Client: The target is the non-heme iron oxygenase ferredoxin subunit from an Anaerolineae bacterium: MIQRIKVAKVHQVKPGQSRFVQVDGHAVALFNIDGIYFGLDNTCPHSRGPLSEGRLSGNKITCPWHGAQFEVPTGKCLAGPATEDVKTYSVHVENDSIFIEVP

The starting binder is this nanobody: QVQLVESGGGLVQAGGSLRLSCAASGSISGILFMGWYRQAPGKQRELVAAIHNNGNTYYADSVKGRFTISRDNAKNTVYLQMNSLKPGDTAVYYCNLRLRRGDRNYDYWGQGTQVTVSS

The two are predicted to dock like this:
Amino acid sequence: MIQRIKVAKVHQVKPGQSRFVQVDGHAVALFNIDGIYFGLDNTCPHSRGPLSEGRLSGNKITCPWHGAQFEVPTGKCLAGPATEDVKTYSVHVENDSIFIEVP
Amino acid sequence: QVQLVESGGGLVQAGGSLRLSCAASGSISGILFMGWYRQAPGKQRELVAAIHNNGNTYYADSVKGRFTISRDNAKNTVYLQMNSLKPGDTAVYYCNLRLRRGDRNYDYWGQGTQVTVSS
Repeated sequence: MIQRIKVAKVHQVKPGQSRFVQVDGHAVALFNIDGIYFGLDNTCPHSRGPLSEGRLSGNKITCPWHGAQFEVPTGKCLAGPATEDVKTYSVHVENDSIFIEVP
Repeated sequence: QVQLVESGGGLVQAGGSLRLSCAASGSISGILFMGWYRQAPGKQRELVAAIHNNGNTYYADSVKGRFTISRDNAKNTVYLQMNSLKPGDTAVYYCNLRLRRGDRNYDYWGQGTQVTVSS
């Protein structure tokens, strides 16, 4: 039912970086915030902009298309034009490999 | 149908410690994360710490090494152990719980507990 799929090595996503990954048909934005990894749906709920290509500042990601802002650890929408939160994915690190849980 | 009750706030001298508790009651299956936010006068509410269902934790830079979030699954309670408190930690602390049911997320917030750190 729930799968854990390897998507990257820890050195491939350095602190302050984000990376697009495709995980069993799910488009995920993977973020490294101070050595802790978080995953959000890569599709901004406003106009489907790619969150992995946005600006990561602290724990906030700003969508590159219209500037909607989200709290990365929780997916909560912090600033419009988006009005909806972003789906989160569980991220695990084992033996320098990064895994994402998908249904 | 979910209630969160914070406790453990109060007045403490700089360098002291407090432990906040947040007890969840009601229909609480499907937890995605529990966490603590704080809001100081004149400032925006900020995420302080979160603990996700998979056990991953997040801490704001301003509290790393001093604060520890933990969860007691049997009591459906999340804790924030706050050590080496500074006047800048003065704020109202709010517990947050997010549930997922089907396709929908539900956020619940506590009423807040005041933490005041005197110099």

Consultant: All structures and binding outcomes here are computed predictions, not measurements.

Client: Numbering sequentially along each chain, does F33H in CDR1 make the nanobody a weaker binder?

Consultant: Yes, it is predicted to be far weaker. The binder's Phe33 rests against the target's Thr74 and Lys76. Histidine keeps a ring, but a smaller, more polar one, and the mutant cannot be placed reliably on the target. The starting design remains our template.

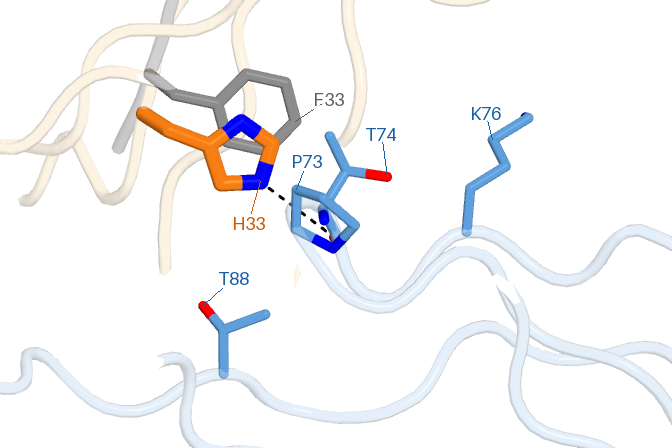
F33H is shown with the old side chain in gray, the new one in orange, and target residues Pro73, Thr74, Lys76 and Thr88 in blue. These views use one predicted model apiece and draw its polar contacts as dashes; only those that persist from model to model count as bonds in the text.

Client: Does binding survive Y58F in CDR2 intact?

Consultant: Yes, predicted binding is about the same. The binder's Tyr58 hydrogen-bonds to target Asn59 and packs against it and Pro73. Phenylalanine loses the bond but keeps the packing and adds contact with target Phe38, so the hydroxyl looks dispensable. With no clear gain, the template keeps Tyr58.

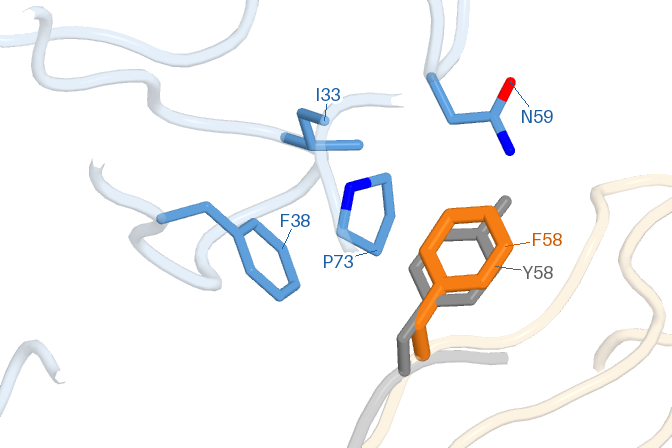
Y58F is shown with target residues Ile33, Phe38, Asn59 and Pro73.

Client: Will F33N let the binder engage the target more strongly?

Consultant: No, far less strongly in the prediction. A short polar amide replaces the ring that lies against target Thr74 and Lys76, and no convincing complex emerges. Asparagine probably offers too little nonpolar surface for the threonine methyl group and the lysine's hydrocarbon stem.

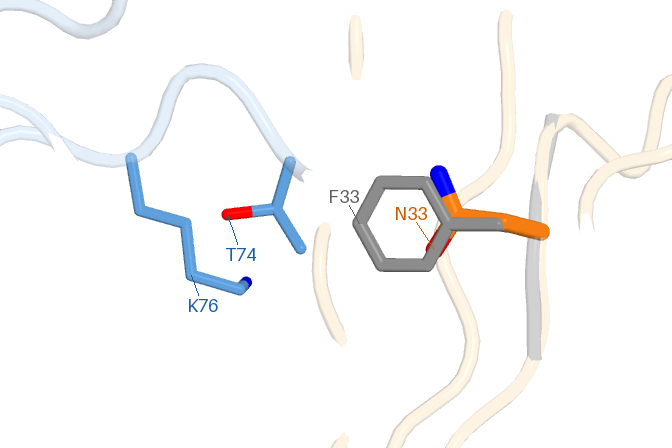
F33N is laid onto the template's pose beside target Thr74 and Lys76.

Client: Does N54I in CDR2 weaken the binder?

Consultant: Yes, computed binding is much weaker. The binder's Asn54 hydrogen-bonds to the backbone of Val91, in a target strand. Isoleucine's branched, nonpolar side chain cannot form such a bond, which may be why the mutant's placement becomes uncertain.

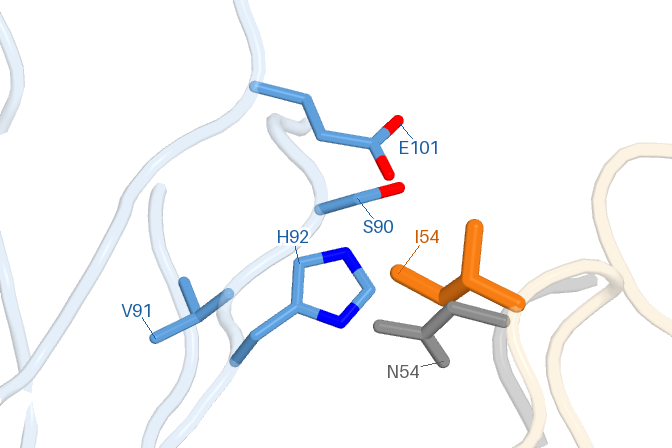
N54I is overlaid on the template's pose near target Ser90, Val91, His92 and Glu101.

Client: Does binding come through Y58L intact?

Consultant: No, it is predicted to weaken sharply. Tyr58 lies against target Asn59 and Pro73, whereas the leucine mutant has no dependable bound arrangement. Since phenylalanine is tolerated, the flat aromatic ring seems to matter, and hydrophobicity alone seems insufficient.

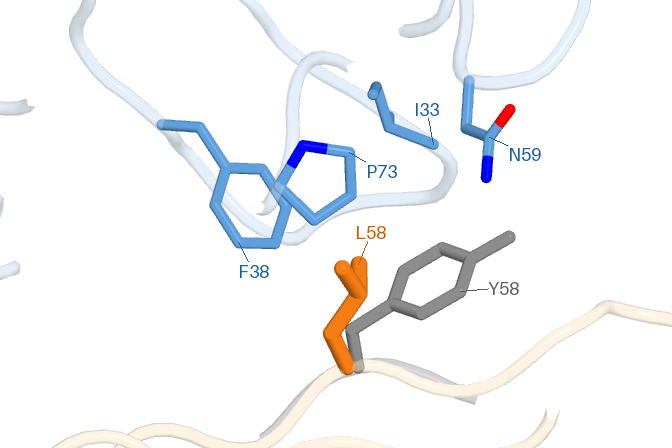
Y58L is laid onto the template's pose with target Ile33, Phe38, Asn59 and Pro73.

Client: Will F33S give the binder a stronger hold?

Consultant: No, the modelled hold is far weaker. Serine leaves only a small polar group where the ring meets target Thr74 and Lys76. It probably cannot fill that space, and the binder's position is left in doubt.

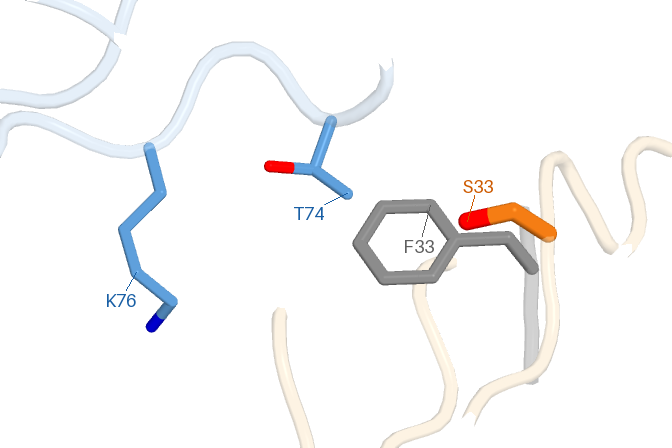
F33S is shown beside target Thr74 and Lys76.

Client: Does F33T make it a weaker binder?

Consultant: Yes, much weaker by prediction. Threonine has one more methyl group than serine, yet again there is no trustworthy complex. That little extra carbon apparently cannot replace a phenyl ring against target Thr74 and Lys76.

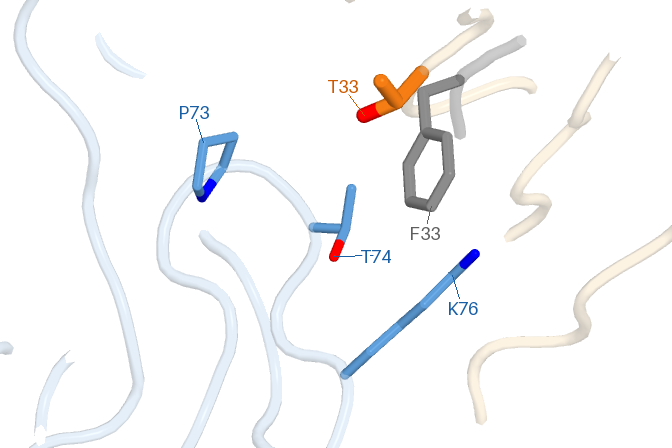
F33T is shown with target Pro73, Thr74 and Lys76.

Client: Does binding survive I31F in CDR1 intact?

Consultant: Yes, and it is predicted to improve. Neither Ile31 nor Phe31 makes a consistent contact with the target, so the contacts do not explain the gain. An effect on the loop's shape is possible, but only a guess. I31F joins the template.

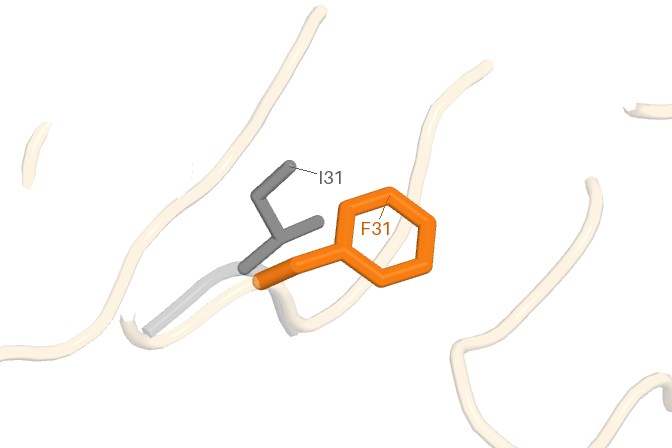
I31F is shown with no target residue close enough to be drawn.

Client: Will F33N together with T57Y in CDR2 let the binder engage more strongly?

Consultant: No, it is expected to engage far less strongly. In the template, Phe33 meets target Thr74 and Lys76, while Thr57 only grazes target Ile36. The double mutant has no reliable placement. F33N is already damaging alone in the starting design, so this says little about T57Y. Neither is kept.

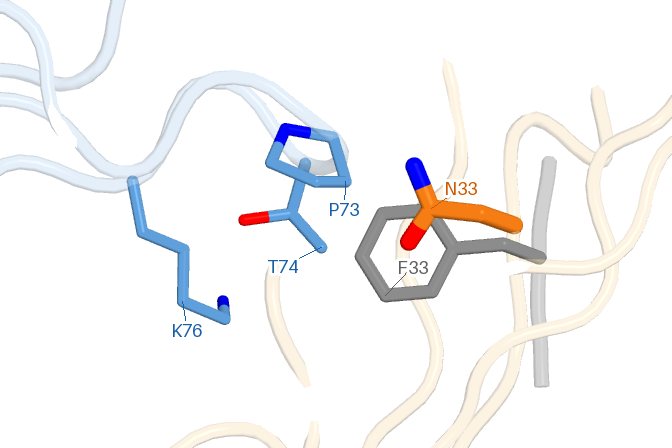
F33N from the double mutant is shown with target Pro73, Thr74 and Lys76.

Client: Does D107H in CDR3 weaken binding?

Consultant: Yes, predicted binding drops steeply. The binder's Asp107 sits near target Asp85, and removing one of two neighboring negative charges might seem helpful, but the mutant cannot be positioned with confidence. Asp107 forms a salt bridge with target Lys76 in the starting design, though not in this template, so lost attraction is only a tentative explanation.

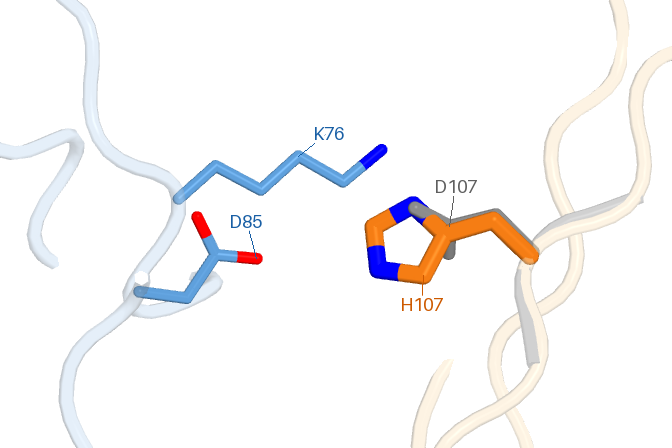
D107H is overlaid on the template's pose near target Lys76 and Asp85.

Client: Does binding stay intact with H52F in CDR2?

Consultant: Yes, and the computed binding improves. The binder's His52 packs against target Phe38 and hydrogen-bonds to the backbone of Pro73. Phe52 gives up the bond and packs against both residues. This suggests that a patch made of aromatic and proline rings prefers a nonpolar partner. The template now carries I31F and H52F.

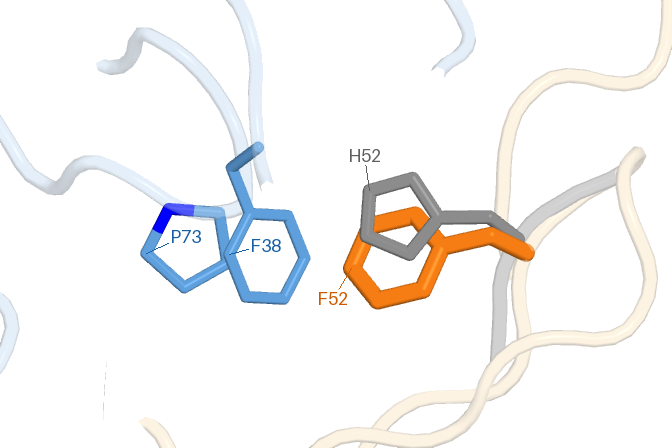
H52F is shown with target Phe38 and Pro73.

Client: Will N54G let the binder engage the target more strongly?

Consultant: No, much less strongly, as modelled. The hydrogen bond to the target's Val91 backbone disappears, and Gly54 makes no lasting contact. Elsewhere, the binder's framework residue Tyr37 stops packing against target Lys76. With both isoleucine and glycine faring badly, the asparagine amide is probably what counts.

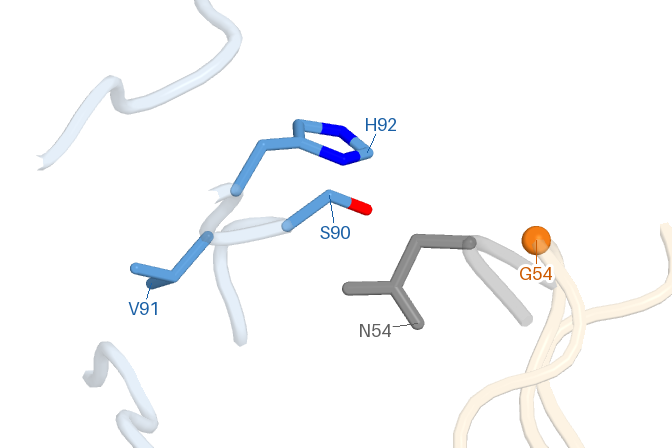
N54G is shown near target Ser90, Val91 and His92.

Client: Does R98A in CDR3 make this a weaker binder?

Consultant: Yes, the prediction is far weaker binding. The binder's Arg98 forms a salt bridge with target Asp85, hydrogen-bonds to the Thr74 backbone and lies against Lys76 despite their shared positive charge. Alanine keeps none of these contacts, a loss that apparently outweighs any relief from repulsion.

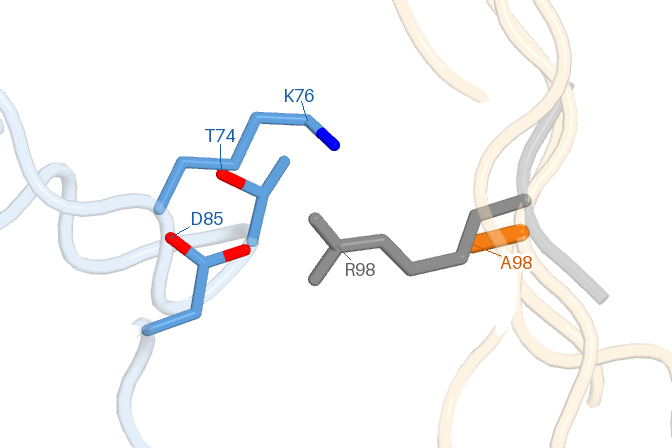
R98A is shown with target Thr74, Lys76 and Asp85.

Client: Does binding survive F52Y intact?

Consultant: No, it is predicted to weaken. Tyr52 still meets target Phe38, but trades packing against Pro73 for a hydrogen bond to its backbone, much like the original histidine. The binder's Tyr37 also loses its packing with target Lys76. Nonpolar contact with the proline again seems worth more than the bond, and Phe52 stays.

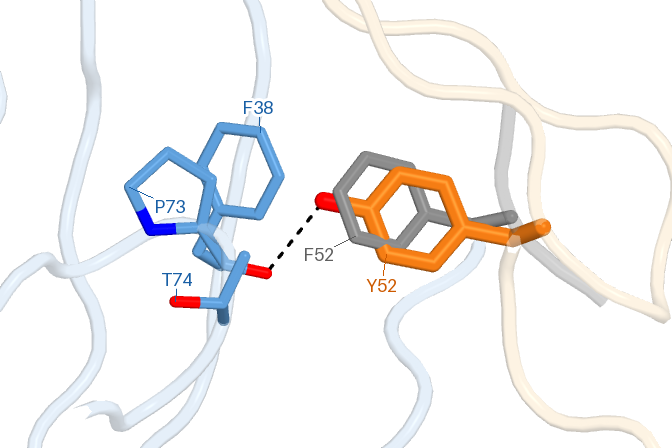
F52Y is shown with target Phe38, Pro73 and Thr74.

Client: Will N54T plus D107Y strengthen the binder's hold?

Consultant: No, the expected hold is far weaker. In this template, Asn54 bonds to the target's Val91 backbone, and Asp107 forms a salt bridge with target Lys76 while lying near Asp85. The mutations remove both the amide and the negative charge, and no credible complex results. Either or both could be responsible.

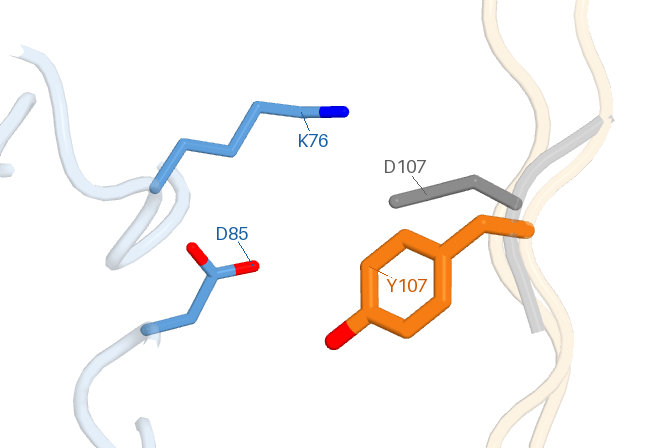
D107Y from the double mutant is laid onto the template's pose beside target Lys76 and Asp85.

Client: Does R98K weaken the binder?

Consultant: Yes, greatly, according to the prediction. Lysine preserves the positive charge, yet the mutant's placement is unreliable. Arginine's longer side chain ends in a broad guanidinium group with several hydrogen-bond donors, which may be needed to reach the target's Asp85 and Thr74 backbone at once.

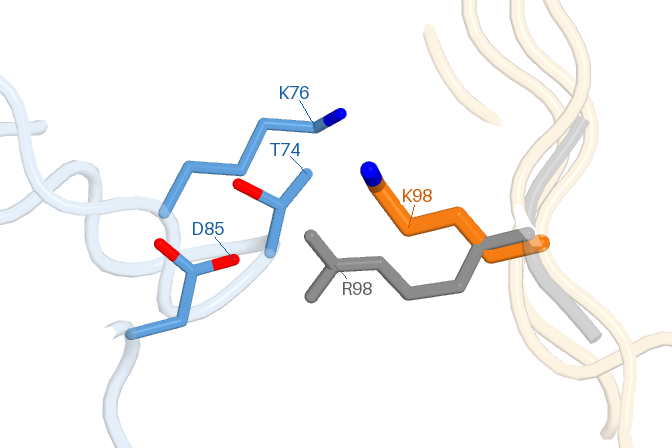
R98K is overlaid on the template's pose with target Thr74, Lys76 and Asp85.

Client: Does binding survive T57A in CDR2 combined with N105D in CDR3?

Consultant: Yes, and modelled binding improves. Ala57 only brushes target Ile36, as Thr57 does, and neither Asn105 nor Asp105 contacts the target consistently. The differences lie elsewhere: binder Arg100 gains a hydrogen bond to the target's Thr88 backbone, and framework Trp109 now packs against target Lys76 while Arg98 ceases to. The effect may be indirect, and neither mutation can be credited alone. Both enter the template.

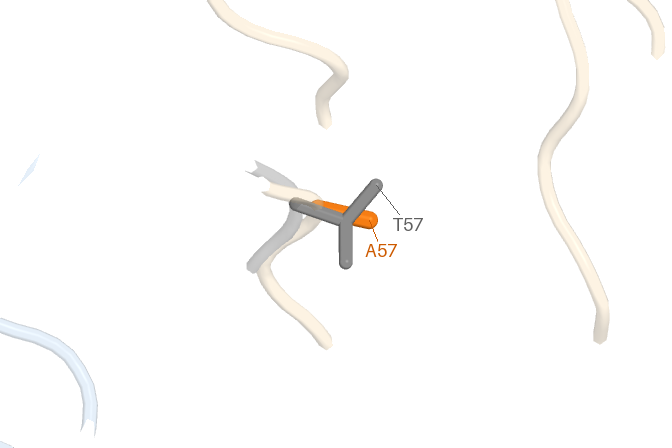
T57A is shown with no target residue near enough to be drawn.

Client: Will F33L with N56Y in CDR2 let the binder engage more strongly?

Consultant: No, far less strongly in the prediction. Leu33 keeps contact with target Thr74 but loses Lys76, while Tyr56 packs against target Ile36 just as Asn56 does. Losing the ring at position 33 is a plausible cause, in line with the other mutants there, but N56Y may contribute. Neither is kept.

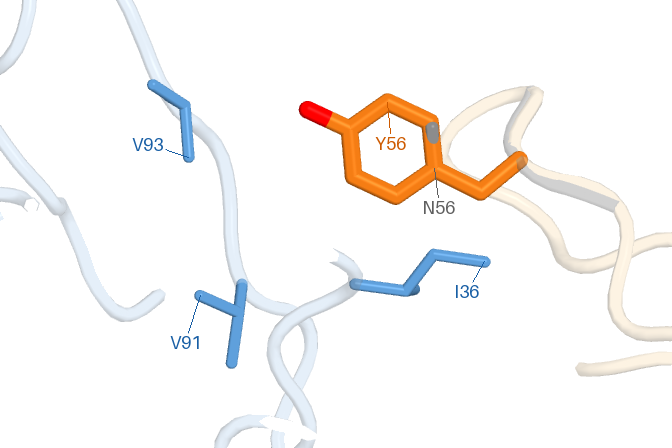
N56Y from the double mutant is shown with target Ile36, Val91 and Val93.

Client: Which design is best overall?

Consultant: The one carrying I31F, H52F, T57A and N105D. It has a confidently modelled interface and is predicted to bind far better than the starting design: QVQLVESGGGLVQAGGSLRLSCAASGSISGFLFMGWYRQAPGKQRELVAAIFNNGNAYYADSVKGRFTISRDNAKNTVYLQMNSLKPGDTAVYYCNLRLRRGDRDYDYWGQGTQVTVSS

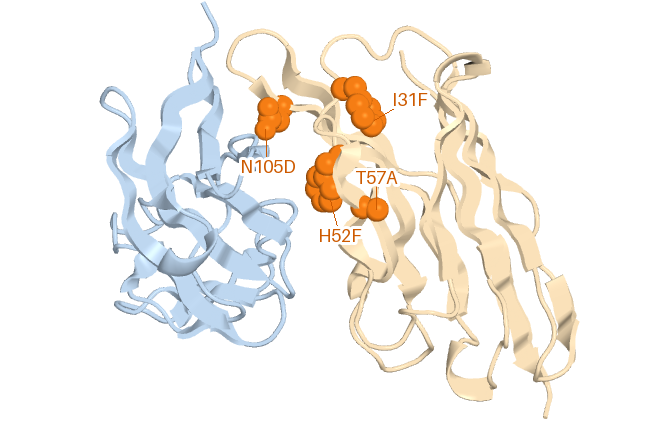
The whole final complex is shown with the target in pale blue, the binder in pale orange and the side chains that differ from the start as orange spheres.

Client: What does this target want from a binder?

Consultant: The predictions favor aromatic rings around the target loop bearing Pro73, Thr74 and Lys76. The binder's Phe33 covers Thr74 and Lys76, while its Phe52 and either tyrosine or phenylalanine at 58 cover target Phe38 and Pro73. They also favor specific polar partners: Asn54 for the target's Val91 backbone, Arg98 for its Asp85 and Thr74 backbone, and Asp107, probably for its Lys76. Phe31 and the pair of Ala57 and Asp105 are favored too, though their own contacts do not show why.

Other modelled contacts are untested by mutation. The binder's Tyr37 and Leu47 meet target Glu71, its Asn96 and Trp109 meet Lys76, its Lys64 pairs with Asp34, and its Asn53 and Arg100 bond to Ser90 and the Thr88 backbone, respectively.

The predictions argue against smaller or polar side chains at binder position 33, leucine at 58 and polar rings at 52, even when those rings add a hydrogen bond. They also discourage giving up the amide at 54, the acid at 107 or the arginine at 98, even when lysine preserves its charge.